Reading a nanobody interface with a UTRA domain

The target, a UTRA domain-containing protein from Actinomadura, possibly just one domain of it: MTPKTELKQVEEIDPPDEVATRLDLPEGEKTLIRKRHMFADERPVQLAASYISMSIAGGVDIAFPDTGPTGLYERLAERGHRVVRFTEEIESRRPTDEEADFLRISSAQHVLEVVRLAYDRVGRPIEAVVNVFPSQLWKLTYEWAAEE

The starting nanobody: QVQLQESGGGLVMTGGSLRLSCAVSGRIDDLLAVAWFRQAPGKEREFVSGMILGLNRTYSADSVKDRFTISRDKTKNTVYLQMNSLKPEDTAVYYCAALELSEDPNTYDAKDYDYWGQGTQVTVSS

The site combines target strand residues, including L7 to E12 and R36, with helical V60 and A63 and the F64 to D66 loop. Initially, the nanobody's CDR1 touches V10, CDR2 reaches E11, E12 and the helix, and CDR3 meets K8 and A63. Numbering is sequential along each chain. Every structure and outcome here is computed, not measured. The parent means the best design so far.

The first mutant, L55I with D104G, is predicted to strengthen binding. In CDR2, I55 keeps the leucine's packing on target E11 and E12 but lets go of target L32 and I62. In CDR3, G104 only grazes the loop around target P65, as the aspartate did, while binder E103 gains contact with target R36. Removing a neighbouring negative charge may help E103 settle there. Both edits pass into the parent.

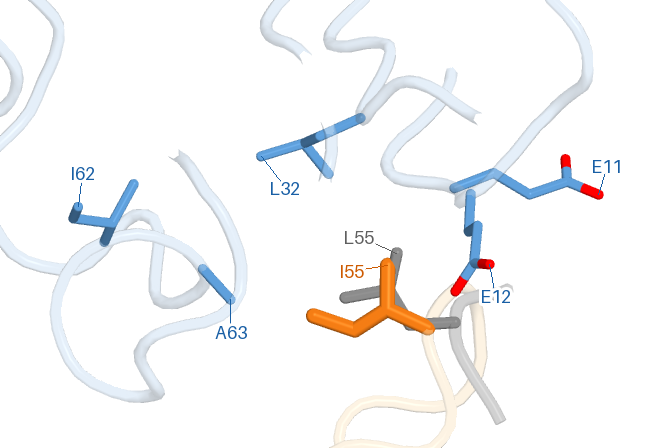
L55I near target E11, E12, L32 and I62, with the old side chain gray, the new one orange and target residues blue. In every panel, a dashed line is a polar contact in that particular model; the text follows the consensus of the predictions, so the two can differ.

With R57L and T58W in CDR2, predicted affinity is far lower, and no reliable pose emerges. R57 had hydrogen-bonded to the backbone of target G58 and packed on V60, which T58 only brushed. Leucine's side chain cannot make that bond, and tryptophan adds considerable bulk; either could be responsible.

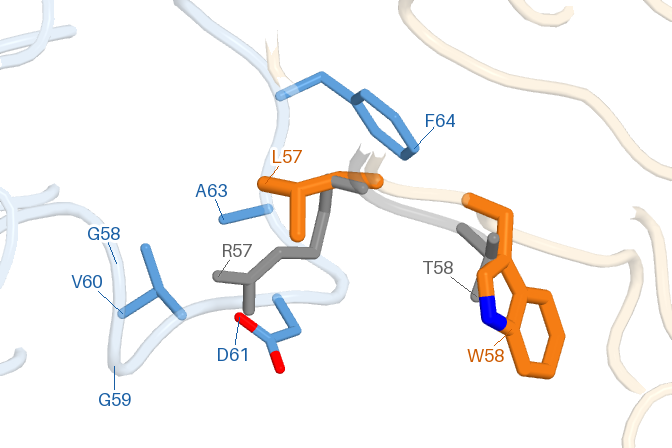
R57L and T58W beside the target stretch from G58 to F64.

The CDR3 mutant L101R, P105R and Y108L ranks far worse, with no dependable placement. In the parent, L101 lies along target L7 to V10, P105 skims P65 and D66, and Y108 packs on F64. Two new charges and a lost aromatic ring plausibly suit these largely nonpolar contacts poorly.

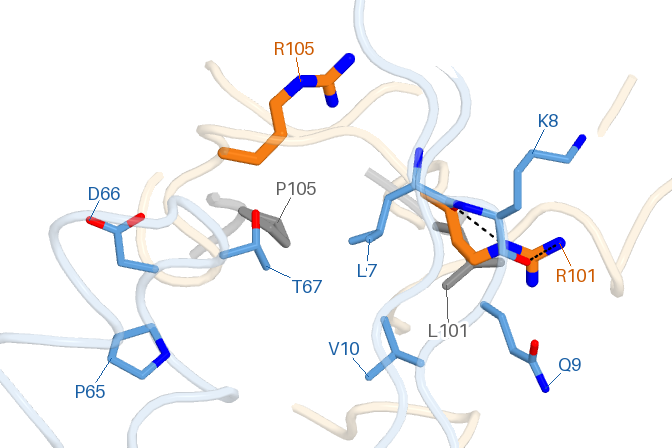
L101R and P105R with target L7 to V10 and P65 to T67.

Combining I55R, G104T and P105A gives a predicted loss. The nanobody adopts a different pose: R55 leaves target E11 and E12 for a salt bridge with D61, close to the like charge of R79. T104 and A105, replacing residues that skimmed the P65 loop, pack on target K8 and F64. The new contacts apparently do not repay the old arrangement.

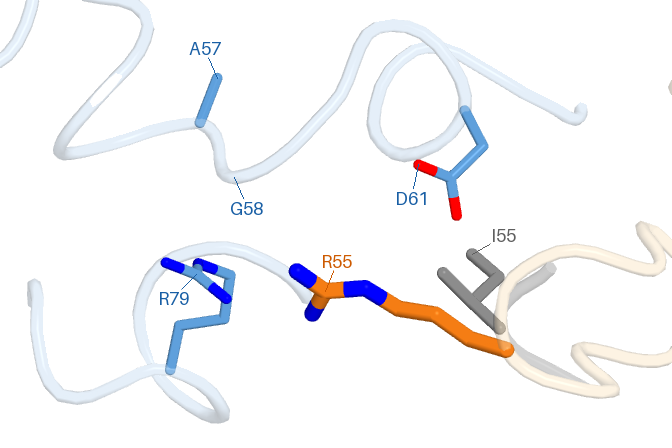
I55R near target D61 and R79, with the old binder laid onto the new pose.

With D30E, E100R and T107P, the modelled interface improves. Neither CDR1 position 30 nor CDR3 position 100 holds a steady target contact before or after. P107, however, packs on target F64, which threonine only grazed, and binder L32, I52 and Y59 gain packing on F64 or V60. Proline may stiffen CDR3 while offering a nonpolar ring, though its contribution is not isolated. All three edits are carried forward.

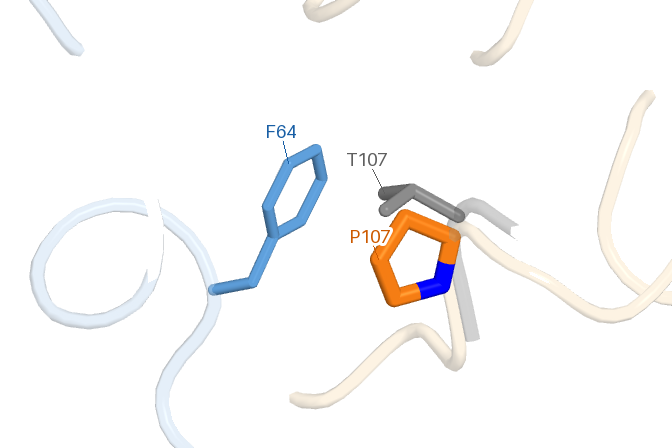
T107P beside target F64.

L32K in CDR1 with I52W in CDR2 is predicted to weaken binding sharply, and the pose becomes uncertain. Binder L32 had packed on target V10 and F64, and I52 on V60, A63 and F64. Lysine probably brings charge into this hydrophobic patch, while tryptophan may overfill it.

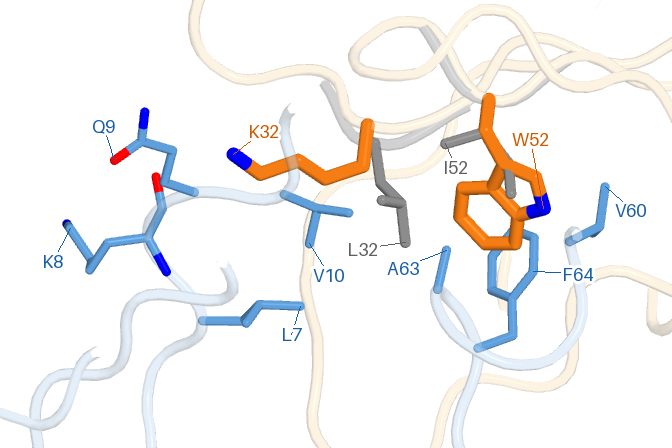
I52W and L32K near target V10, V60, A63 and F64, with the mutant laid onto the parent's pose.

The single edit L32F brings a predicted gain. Phenylalanine keeps target V10 and F64 and extends to A63 and P65, suggesting that its ring fills the space between strand and loop better. Binder P107 picks up P65 and Y108 picks up F64. Some contacts go, including I52 on A63, P105 on F64 and a salt bridge from E103 to target R34. This mutant becomes the parent.

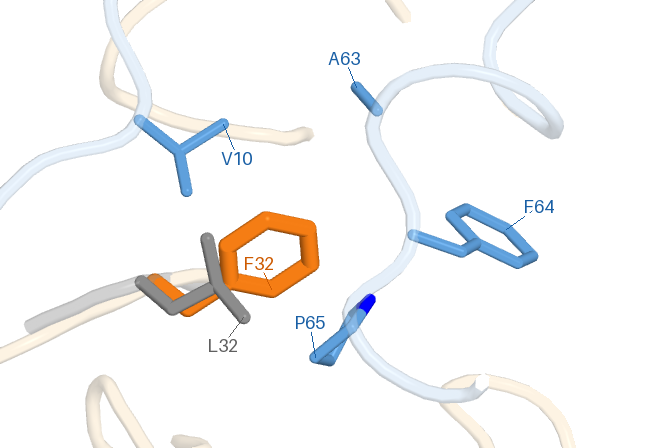
L32F among target V10, A63, F64 and P65.

The mutant carrying T58F, E103V and P107I ranks far worse. E103 had packed on target T5, L7 and R36, forming a salt bridge with the arginine; valine loses that pairing and makes only glancing contacts. I107 keeps target F64 but drops P65, F58 finds no steady partner, and binder Y59 loses F64. The missing charge pair is one likely cost among several.

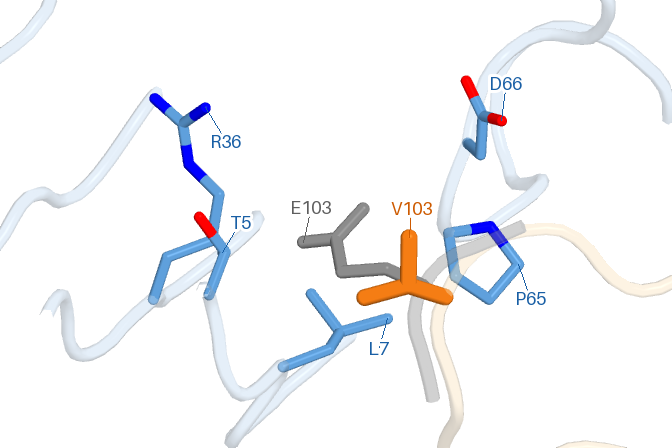
E103V with target T5, L7, R36, P65 and D66.

Predicted affinity is far lower with Y59A and S102I, which yield no convincing pose. In CDR2, Y59 had covered target V60 and F64, a reach alanine lacks. In CDR3, S102 only brushed L7 and P65, so isoleucine may also crowd that spot.

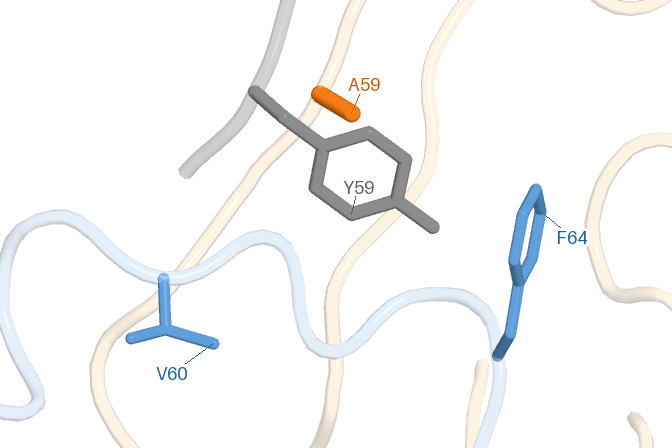
Y59A beside target V60 and F64.

With F32W, R57Y and P105A, the modelled interface deteriorates greatly. Locally, things look reasonable: W32 keeps target A63, F64 and P65 and hydrogen-bonds to the V10 backbone, Y57 packs on M54, G59 and V60 where arginine now made only light contact, and A105 retains P65. But binder G54 loses its backbone hydrogen bond to target E12, and E103 stops packing on T5 and R36. Perhaps the larger rings shift the nanobody off these outer contacts.

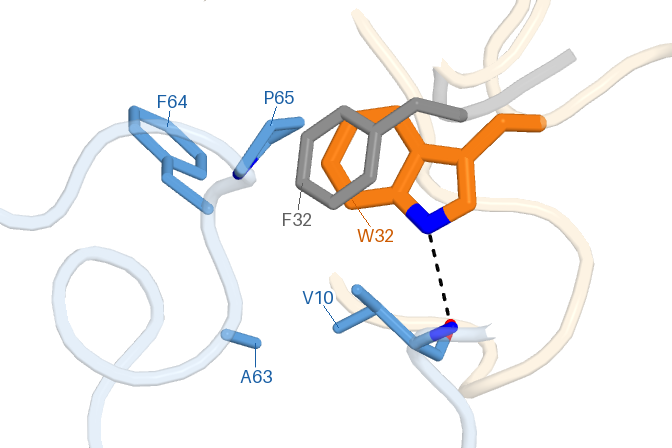
F32W with target V10, A63, F64 and P65.

The CDR2 pair I52L and Y59I is predicted to weaken binding. Both positions still pack on target V60 and F64, and binder R57 adds packing on V60. The contacts do not explain the decline; side-chain shape may matter.

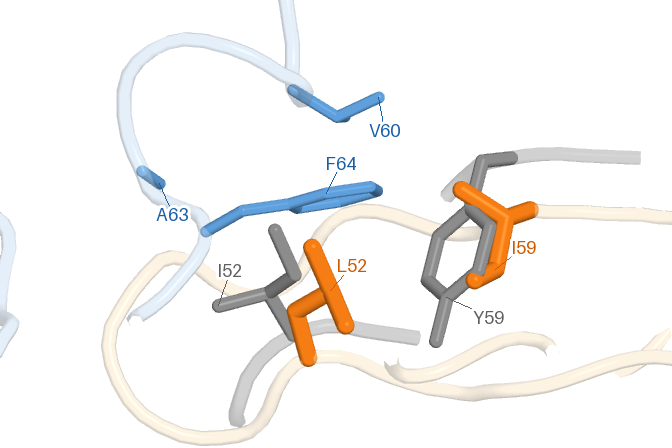
I52L and Y59I beside target V60, A63 and F64.

L101F, G104D and Y108H together produce a large predicted loss. F101 keeps target L7, Q9 and V10 and adds K8, H108 stays on F64, and D104 grazes P65 and D66 as glycine did. The conspicuous change is at unedited binder E103, which loses target L7 and R36, salt bridge included.

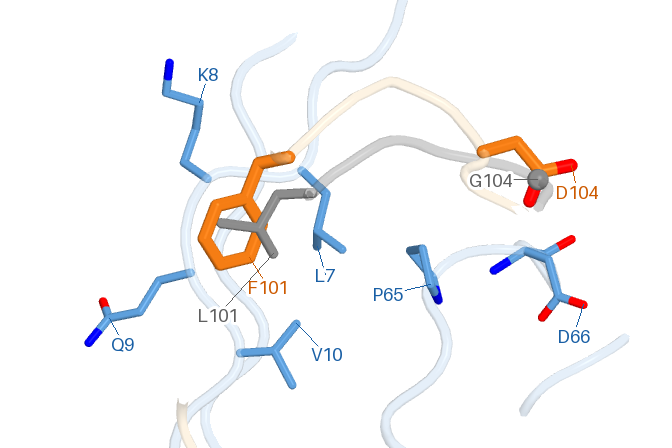
L101F and G104D with target L7 to V10, P65 and D66.

F32M with G104H ranks far worse. Methionine holds target V10 and F64 and reaches L7, but gives up A63 and P65, while H104 only brushes D66. Binder Y59 loses F64, and E103 again loses packing on L7 and R36. A flexible chain may replace the ring poorly, and even an uncharged side chain at 104 may disturb CDR3.

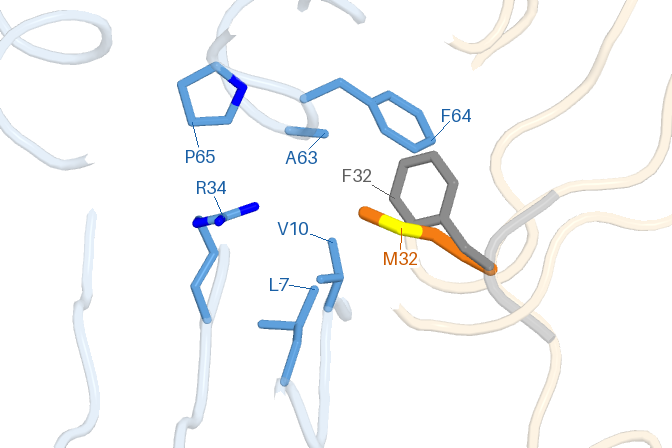
F32M among target L7, V10, R34, A63, F64 and P65.

For I55H with Y108L, predicted affinity is far lower, and no trustworthy pose is found. I55 had packed on target E11 and E12, and Y108 on F64. Both mutants containing Y108L lose their pose, which suggests the tyrosine matters, but each carries other edits.

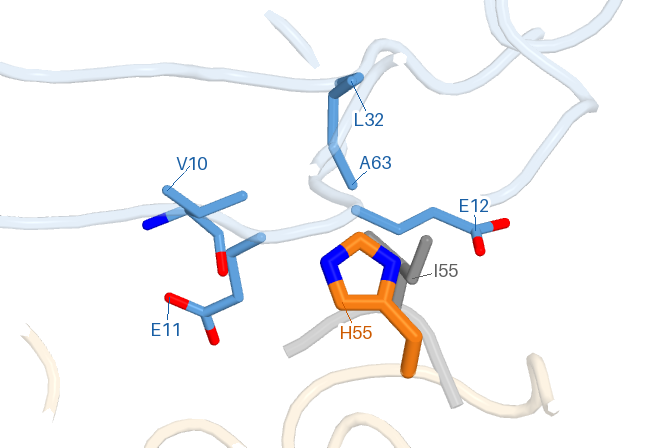
I55H near target V10, E11, E12, L32 and A63.

E103G with Y108V is a predicted loss. Neither new residue keeps a steady contact, so the salt bridge to target R36 and the tyrosine's packing on F64 both disappear. Binder R57 and L101 gain packing on target V60 and K8, apparently too little to compensate.

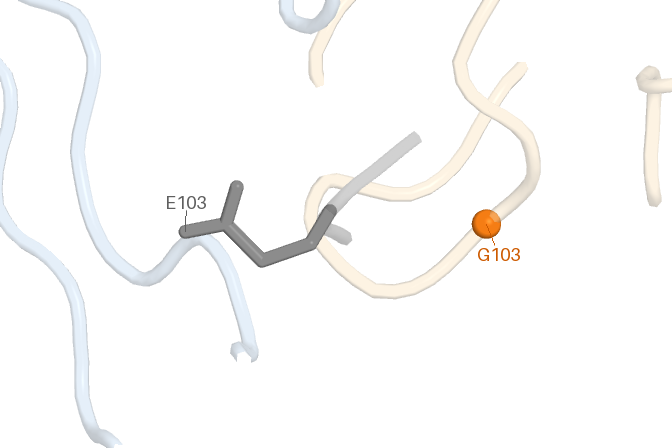
E103G, with the old binder laid onto the new pose and no target residue close enough to draw.

G104D alone is predicted to weaken binding greatly. Like glycine, the aspartate only skims the target's P65 loop, yet binder E103 loses L7 and R36, including the salt bridge. This edit is therefore sufficient to reproduce the disruption seen when it accompanied L101F and Y108H. Glycine probably allows a backbone shape that positions E103, and repulsion from E103 or target D66 may further penalise aspartate.

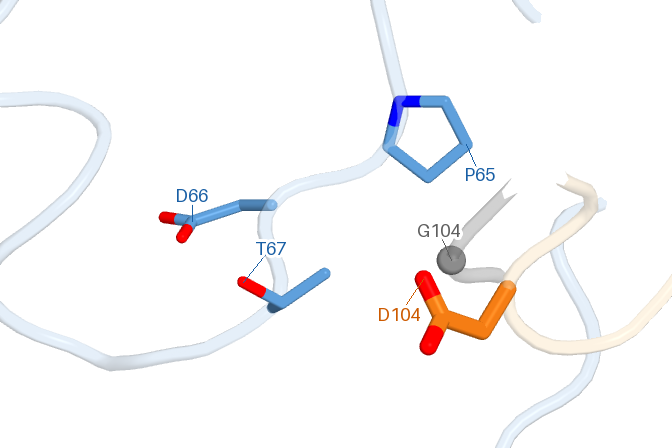
G104D beside target P65, D66 and T67.

The best design overall is the L32F mutant, carrying D30E, L32F, L55I, E100R, D104G and T107P. It ranks far better than the start, with a confidently predicted interface. Its sequence: QVQLQESGGGLVMTGGSLRLSCAVSGRIDELFAVAWFRQAPGKEREFVSGMILGINRTYSADSVKDRFTISRDKTKNTVYLQMNSLKPEDTAVYYCAALRLSEGPNPYDAKDYDYWGQGTQVTVSS

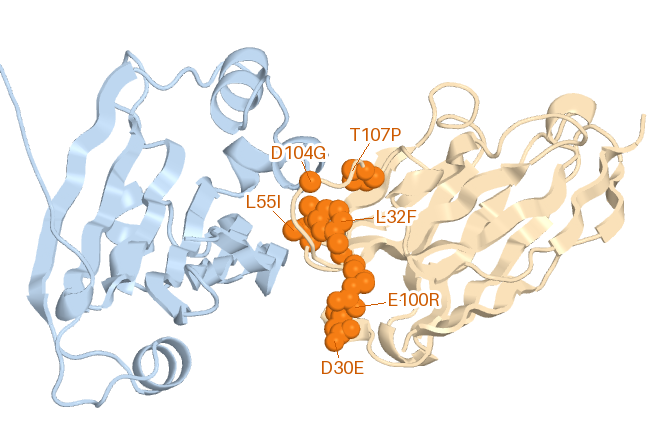
The final complex, target pale blue and binder pale orange, with side chains that differ from the start as orange spheres.

The predictions favor a binder that surrounds target F64 with nonpolar and aromatic side chains. Phenylalanine at binder position 32 spans target V10 to P65, I52 and Y59 cover V60 and F64, and P105, P107 and Y108 pack on the loop. Along the target's strands, they favor aliphatic residues at binder 101 and 55, the backbone hydrogen bond from G54 to target E12, and glutamate at 103 pairing with target R36, with glycine beside it at 104.

They disfavor aspartate at 104 most clearly. Less certainly, since those edits came in combinations, they argue against charge in the hydrophobic contacts, tryptophan at 32 or 52, smaller replacements for either tyrosine, and anything that pulls binder E103 away from target R36.